An arginine on one helix of the target, a tetratricopeptide repeat protein, stands out in this site: two loops of the starting nanobody meet it, offering both packing and backbone hydrogen bonds. The rest of the site mixes aliphatic side chains with amides and acids. All structures and outcomes here come from computed predictions of the interface, and none is measured.

Target sequence: MNIDAFRQMVAKNPKGFLGRYGLGNKILQENGSVEEAVEHLTVATQLDPTHVASHLALGRALIQLGRHADAKPVLTAGIDAVLSGRSNGGKDLVPDMQELLRSLG

Starting nanobody (VHH): EVQLLESGGGEVQPGGSLRLSCAASGFDLRLYSMSWYRQAPGKQREWVSTIRISGSTKYAESVKGRFTISRDNAKNTLYLQMSSLRAEDTAVYYCARDLFVSGVPSPDDADVWGQGTLVTVKP

A model of the two together, with the target as the first chain:
């Protein structure tokens, strides 16, 4: 699915998790606007706070923009979702998110 | 622009060693899981090894104990140290940036690819 298809999904359903997550990731894959990707991934993490991969993607994108203070709570929330048992997966992403947090100080 | 550039391939006798390098530009290699894949003539591209953001490493069963993945964050470069090479290791080796990996990586997990470097192990 290309960027245009994801944009149509978001236009049809702006509160759809899959459209927002898919669009944000596809923008990053194609080296598009990281700022735009952050907008969609932020909505995705709000729509499903227990989806761990979207928290990693958002946190990583925020670090890329130099927005370290914004990245910390996003990464922490993803880790907490796993450790509290609220997530449906993402356990193997916890060490990755912990390393990113460590690198931020 | 985001690029991966492999080097270090060549011809080697069975039992020999090679070190592959993958220079990354346009992104910080530390922010991603990074993998090596390979494609033998007439075969599908297959996963070889991954180093995760955390530094954790994983290997395909066929290369375990013979290959070592590593990275040098200061040089923004990924490596594959290959030893005890066999004829079946002959392939084009690709460096890849993984967007998201859960479980065993596959080519569908990668969003950026290098052009590949050929490794030939003589029969």
């Amino acid at each position: 699915m290309n960027i245009d298809a994801f944009r149509q999904m978001v236009a049809k359903n702006p509160k759809g998790f899959l459209g927002r997550y898919g669009l944000g990731n596809k923008i990053l894959q194609e080296n598009g606007s990281v700022e735009e990707a952050v907008e969609h991934l932020t909505v995705a993490t709000q729509l499903d706070p227990t989806h761990v991969a979207s928290h990693l993607a958002l946190g990583r994108a925020l670090i890329q923009l130099g927005r370290h203070a914004d990245a910390k709570p996003v990464l922490t929330a993803g880790i907490d979702a796993v450790l509290s048992g609220r997530s449906n997966g993402g356990k193997d992403l916890v060490p990755d998110m912990q390393e990113l947090l460590r690198s931020l100080g | 622009e985001v690029q991966l550039l492999e080097s270090g391939g060549g011809e080697v006798q069975p039992g020999g060693s090679l070190r592959l390098s993958c220079a990354a530009s346009g992104f910080d290699l530390r922010l991603y899981s990074m993998s090596w894949y390979r494609q033998a003539p007439g075969k599908q591209r297959e996963w070889v090894s991954t180093i995760r953001i955390s530094g954790s490493t994983k290997y395909a069963e066929s290369v375990k104990g013979r290959f070592t993945i590593s990275r040098d964050n200061a040089k923004n470069t990924l490596y594959l140290q290959m030893s005890s090479l066999r004829a079946e290791d002959t392939a084009v080796y690709y460096c890849a940036r993984d967007l998201f990996v859960s479980g065993v990586p596959s080519p569908d997990d990668a969003d950026v690819w290098g052009q590949g470097t050929l490794v030939t192990v003589k029969p």

Residues are numbered sequentially along each chain, not by an antibody scheme. Each variant is made from the current lead and compared with it, beginning with the starting design.

The first variant combines S54H in CDR2 with D111N in CDR3. The binder's Ser54 rests against target Pro95 and has a backbone hydrogen bond to target Asp96, while its Asp111 lies against target Gln29. The pair is expected to enhance affinity, and the variant becomes the current lead. His54 keeps the serine's contacts and adds packing and another hydrogen bond with Asp96. Asn111 hydrogen-bonds to target Asn31 and to the backbone of target Leu28 and Gln29, plausibly because an amide can donate hydrogen bonds where a carboxylate cannot. Elsewhere, binder Tyr32 and Arg97 gain bonds to target Gln64 and Asn31, respectively, while binder Arg52 loses packing with Asp96 and binder Gly103 loses its bond to target Asp92. This variant alone cannot separate the two changes.

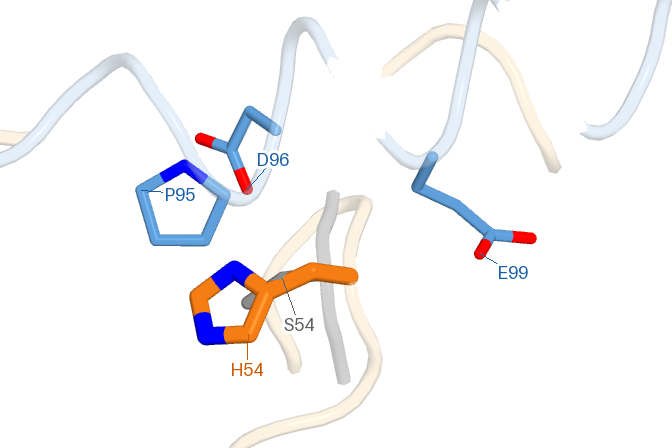
S54H beside target Pro95, Asp96 and Glu99, with the old side chain in gray, the new one in orange and target residues in blue. Each close-up shows one of several predicted models, with close polar atoms joined by dashes; the description keeps to bonds found in a majority of the models.

I53L alters a CDR2 isoleucine that sits against target Asp96, Glu99 and Leu100. The change is predicted to be deleterious and is not kept. Leucine reaches the same three residues, but the neighbouring His54 loses its backbone hydrogen bond to Asp96. Moving the side chain's branch point may shift the loop enough to disturb that bond.

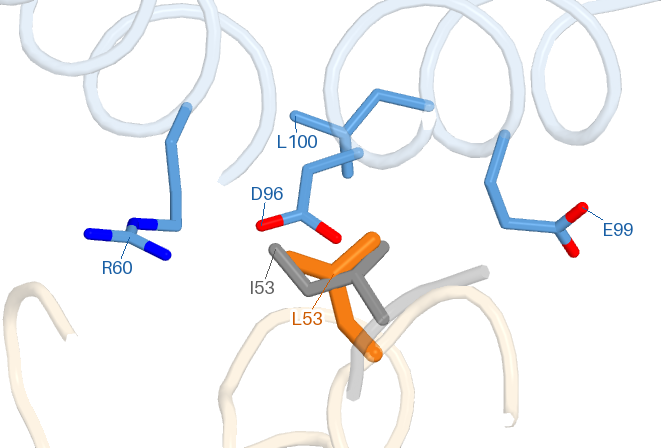
I53L with target Arg60, Asp96, Glu99 and Leu100.

H54S restores the original serine in place of a histidine that contacts target Pro95 and both packs and hydrogen-bonds with Asp96. The prediction is neutral, and the current lead retains His54. Serine gives up the packing with Asp96 but makes both hydrogen bonds, so the ring appears dispensable. Since this variant differs from the start only by D111N, it also points to that change as the main source of the earlier gain.

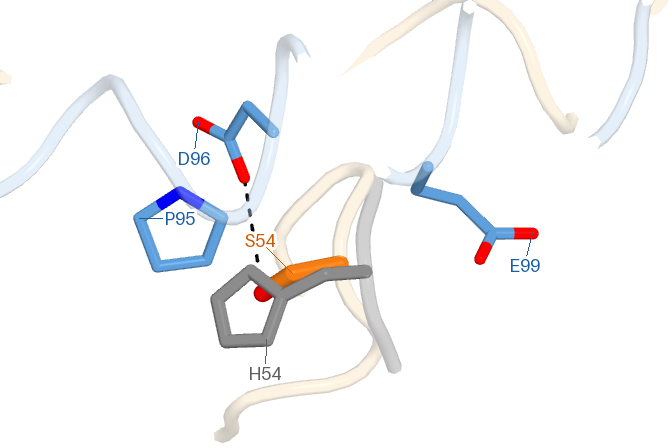
H54S with target Pro95, Asp96 and Glu99.

In CDR1, Y32H replaces a tyrosine that leans on target Arg60 and hydrogen-bonds to target Gln64. This is expected to reduce affinity sharply, so Tyr32 stays. Histidine only grazes Arg60 and makes no bond to Gln64, and binder Leu31 also loses its packing with Arg60. The shorter ring probably cannot span the two target residues.

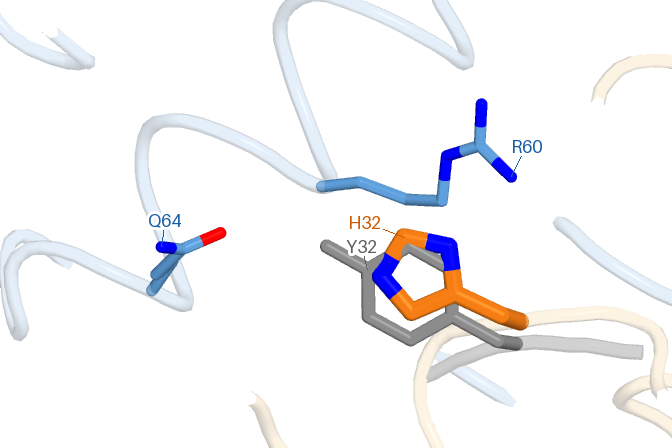
Y32H with target Arg60 and Gln64.

H54D puts an acid where the binder's histidine meets target Pro95 and Asp96. It is predicted to be strongly deleterious and is discarded. Asp54 preserves the Pro95 contact and the backbone bond, but loses the other hydrogen bond and brings its negative charge close to Asp96. Repulsion between the carboxylates is the likely cost.

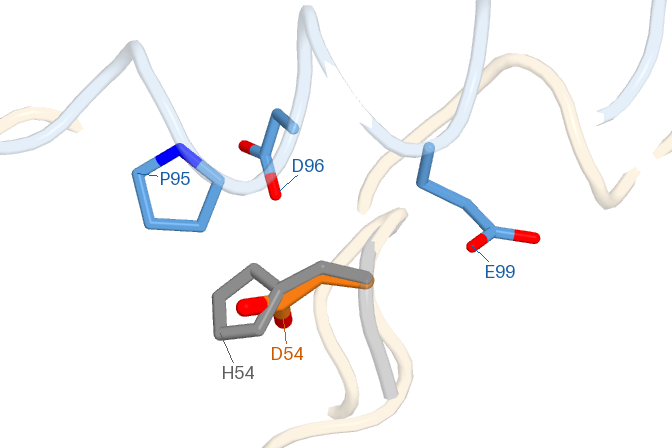
H54D with target Pro95, Asp96 and Glu99.

H54K exchanges the same histidine, with its hydrogen bonds to target Asp96, for a basic residue. A large reduction in affinity is expected, and the current lead is unchanged. The complex cannot be modelled reliably, so there are no contacts to explain the result. Opposite charge is evidently not enough here: with serine and histidine tolerated, the position may prefer a compact, largely uncharged hydrogen-bonding group.

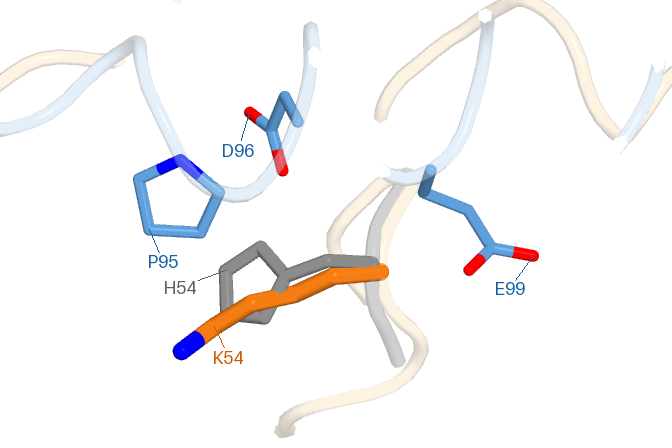
H54K with target Pro95, Asp96 and Glu99.

Y32V substitutes a small, branched side chain for the tyrosine that bridges target Arg60 and Gln64. The change is predicted to be highly deleterious and is dropped. No dependable binding arrangement emerges for this variant. Valine has neither the ring nor the hydroxyl, so it may, like histidine, fall short of the tyrosine's partners.

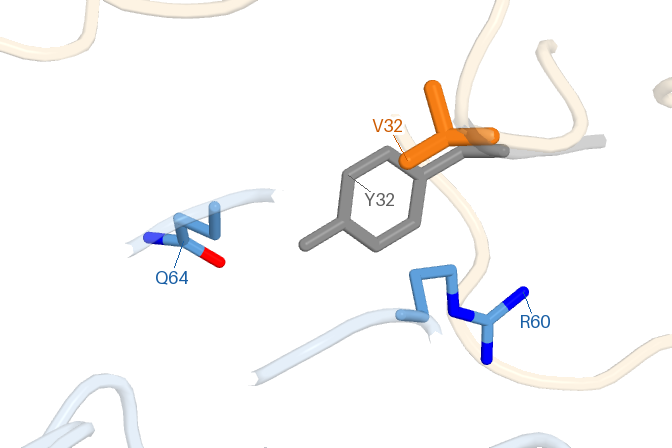
Y32V with target Arg60 and Gln64.

L31I changes the adjacent CDR1 leucine, which lies against target Arg60, Ile63 and Gln64. It is predicted to be beneficial and joins S54H and D111N in the current lead. Isoleucine holds all three contacts and also reaches target Leu100. Its shape seems to fit the nonpolar surface formed by Ile63 and Leu100 more fully, with no added volume.

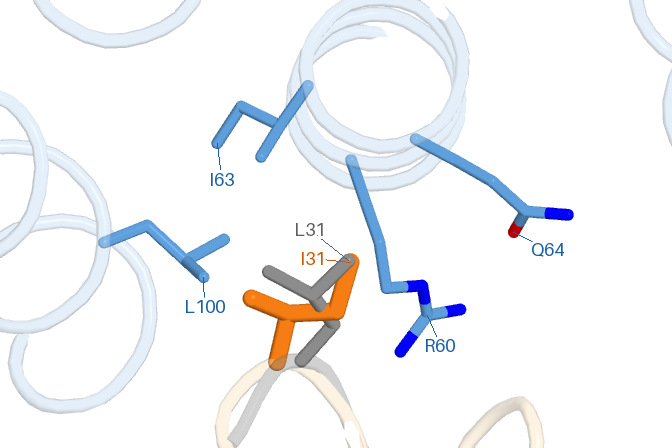
L31I with target Arg60, Ile63, Gln64 and Leu100.

Y32W enlarges the ring at the binder position that packs with target Arg60 and bonds to Gln64. This is expected to reduce affinity, and tyrosine is retained. Tryptophan touches both residues but forms no hydrogen bond to Gln64, and binder Ile31 loses its own Gln64 contact. A large aromatic group appears to replace the tyrosine's packing without replacing its hydroxyl.

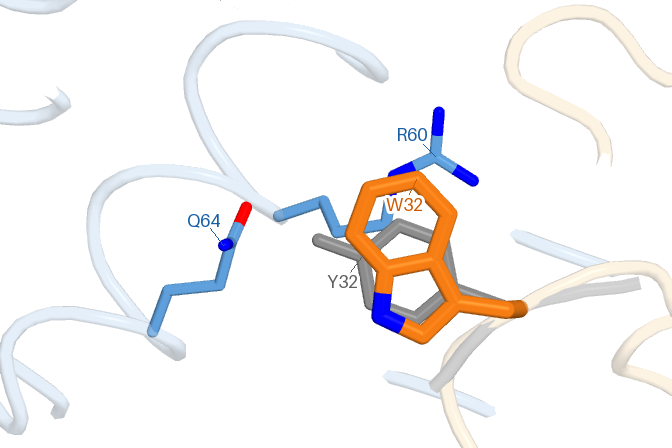
Y32W with target Arg60 and Gln64.

I53Y introduces an aromatic ring where the binder's isoleucine nestles among target Asp96, Glu99 and Leu100. The predicted effect is strongly deleterious, so Ile53 remains. The variant has no trustworthy modelled placement on the target. Given that even leucine is disfavoured, a reasonable inference is that this spot is sensitive to shape and has little room for tyrosine.

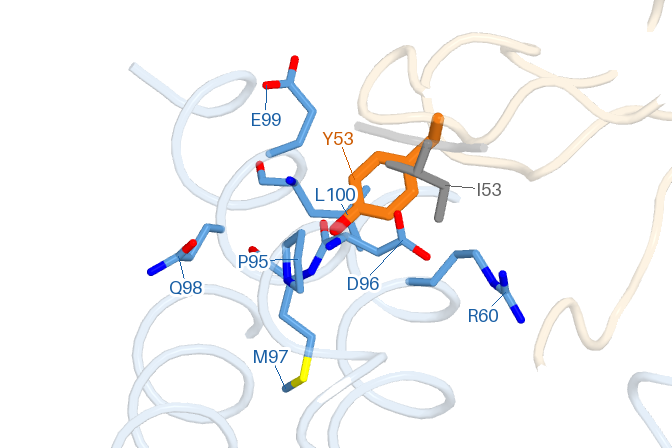
I53Y, laid onto the earlier design's pose, with target Arg60, Pro95, Asp96, Met97, Gln98, Glu99 and Leu100.

I31F and L99P come together in one variant. Binder Ile31 contacts target Arg60, Ile63, Gln64 and Leu100, while binder Leu99, in CDR3, lies against target Leu28 and Gln29 and has a backbone bond to Arg60. The combination is expected to reduce affinity greatly, and neither change is carried forward. Phe31 holds only Ile63 and Leu100, and Pro99 keeps the backbone bond but loses the packing. Thinner contact at both positions probably contributes, though their shares cannot be separated.

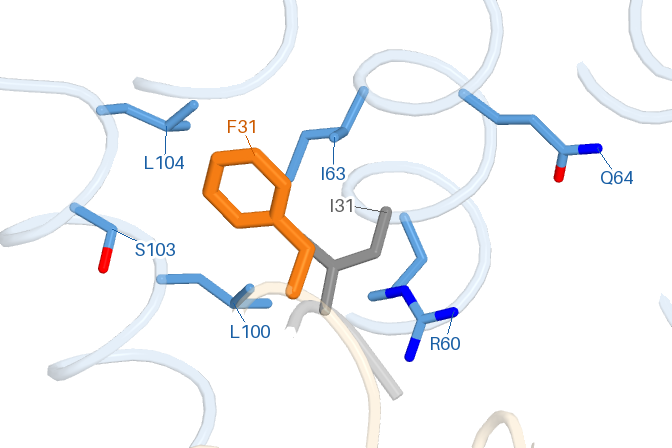
I31F with target Arg60, Ile63, Gln64, Leu100, Ser103 and Leu104.

Another variant pairs Y32D with N111I. Binder Tyr32 engages target Arg60 and Gln64, and binder Asn111 touches target Gln29 while bonding to Asn31 and the Leu28 backbone. Together the changes are predicted to be severely deleterious, and both are set aside. Asp32 forms a salt bridge with Arg60 but has no bond to Gln64. Ile111 sits against Leu28 and Gln29 with none of the asparagine's hydrogen bonds. Other binder residues adjust: Arg97 switches from Asn31 to Gln64, Ile31 trades its packing with Arg60 for a backbone bond, and Ile53 gains contact with Arg60. The new interactions apparently fail to offset those lost, although neither change can be blamed alone.

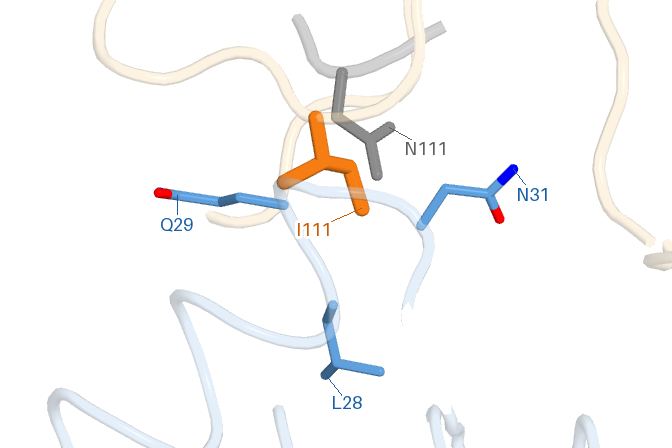
N111I with target Leu28, Gln29 and Asn31.

H54Y places a larger ring at the CDR2 position where histidine touches target Pro95 and bonds to Asp96. It is expected to reduce affinity and is not adopted. Tyrosine extends the packing to target Glu99 and keeps the backbone bond, but loses the side-chain bond to Asp96. Binder Ile53 gains a backbone bond to Asp96, while Ile31 loses contact with target Gln64. The side-chain bond that histidine and serine can both make may matter more than extra surface.

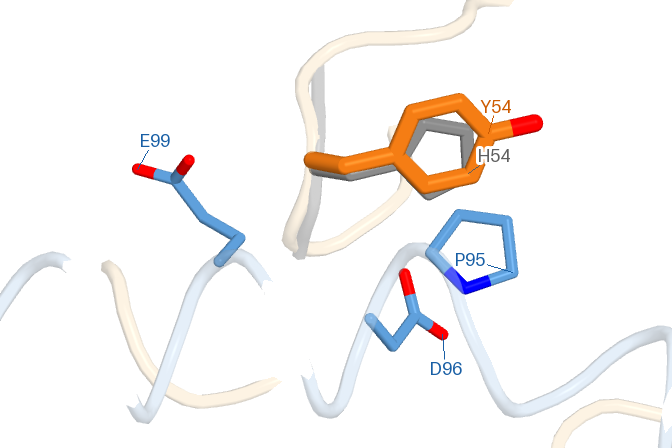
H54Y with target Pro95, Asp96 and Glu99.

R97Y replaces the CDR3 arginine that hydrogen-bonds to target Asn31. The change is predicted to be deleterious, leaving the current lead as it is. Tyr97 merely brushes target Leu28. Although binder Val2 gains a backbone bond to Asn31, binder Asn111 loses its bond to the Leu28 backbone, and binder Ile31 loses packing with target Arg60 and Ile63. Such scattered losses suggest that the arginine helps set how the nanobody sits.

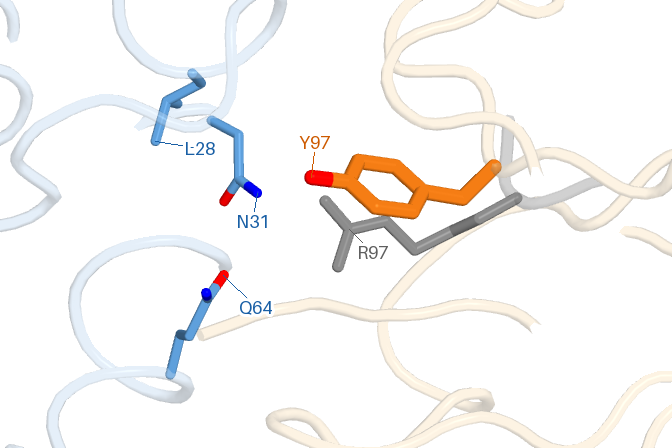
R97Y with target Leu28, Asn31 and Gln64.

S102H alters a CDR3 serine that has only glancing contact with target Asp92. Predicted affinity is essentially unchanged, and the current lead keeps Ser102. Histidine makes similarly faint contact with Asp92 and Leu93, and binder Ile31 loses its packing with target Gln64. The position probably lies too near the rim for this change to matter much.

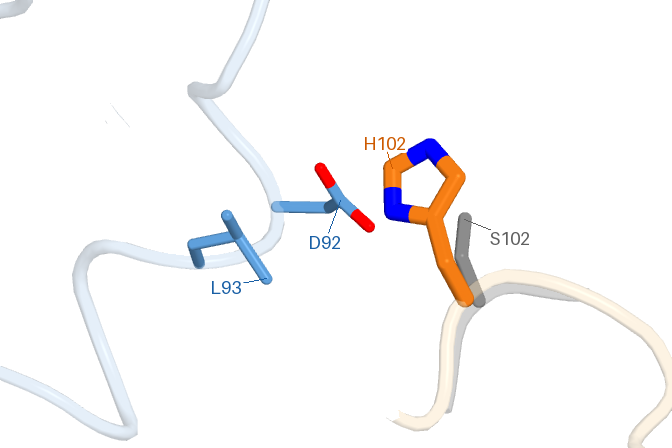
S102H with target Asp92 and Leu93.

F100N puts a small amide in place of a CDR3 phenylalanine that has no consistent target contact in the current lead. This is expected to enhance affinity, and the variant becomes the current lead. Asn100 has no persistent partner on the target either, so the contacts do not explain the gain. An effect on the loop's conformation is possible but remains conjecture.

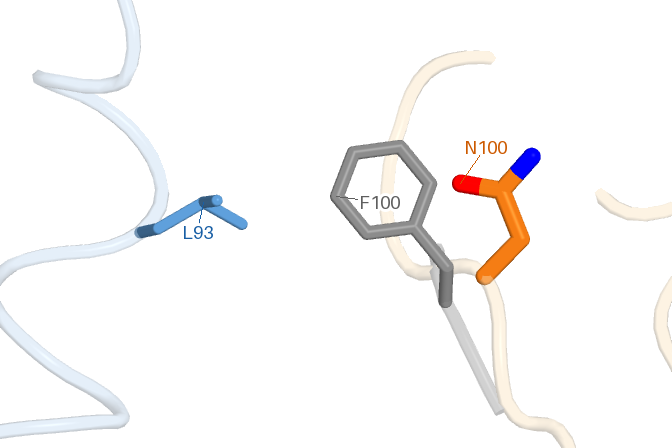
F100N with target Leu93.

I31V and R52P alter CDR1 and CDR2 at once. Binder Ile31 touches target Arg60, Ile63, Gln64 and Leu100, and binder Arg52 forms a salt bridge with target Asp96 and a hydrogen bond to the Asp92 backbone. The pair is predicted to be strongly deleterious and is not kept. The modelled complex is too uncertain to assign contacts. Valine offers less packing surface, and proline removes a charge and restricts the backbone, so either change or both could be responsible.

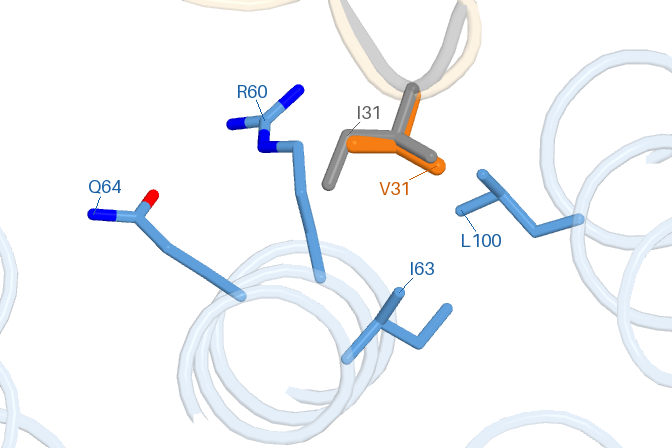
I31V, laid onto the earlier design's pose, with target Arg60, Ile63, Gln64 and Leu100.

The best design overall carries L31I, S54H, F100N and D111N. Together these changes are expected to enhance affinity greatly over the start, and the interface is predicted with confidence.

Final sequence: EVQLLESGGGEVQPGGSLRLSCAASGFDLRIYSMSWYRQAPGKQREWVSTIRIHGSTKYAESVKGRFTISRDNAKNTLYLQMSSLRAEDTAVYYCARDLNVSGVPSPDDANVWGQGTLVTVKP

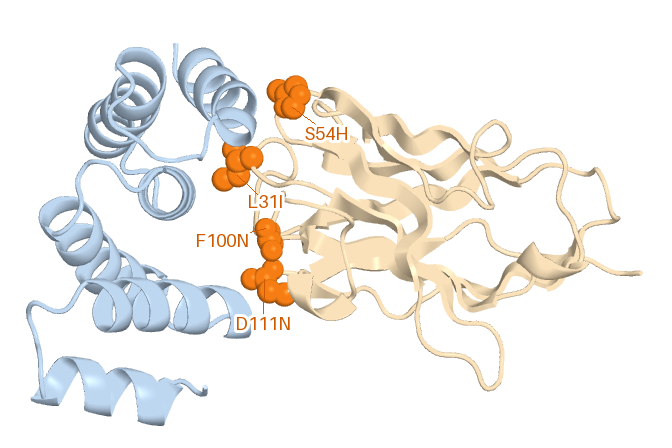
The whole final complex, with the target in pale blue, the binder in pale orange and the side chains that differ from the start as orange spheres.

The predictions favour a binder that engages three parts of this target. Around target Arg60, Ile63, Gln64 and Leu100, they favour isoleucine at binder position 31, which reaches all four, and tyrosine at 32, which supplies both a ring for Arg60 and a hydrogen bond for Gln64. Along the acidic stretch around target Asp96, the preferred binder has isoleucine at 53 and a compact hydrogen-bonding residue, histidine or serine, at 54. Its Arg52 adds a salt bridge, though that residue is never changed alone.

At target Leu28, Gln29 and Asn31, the predictions favour hydrogen-bond donors on the binder, with asparagine rather than aspartate at 111 and arginine at 97, alongside packing from Leu99. Elsewhere in CDR3, Val101 contacts target Leu93, asparagine is preferred to phenylalanine at 100 for no evident reason, and position 102 accepts serine or histidine. The changes to avoid, as modelled, are aspartate, lysine or tyrosine at binder position 54, a reshaped or bulkier side chain at 53, and replacements that give up the hydrogen bonds of Tyr32 or Arg97.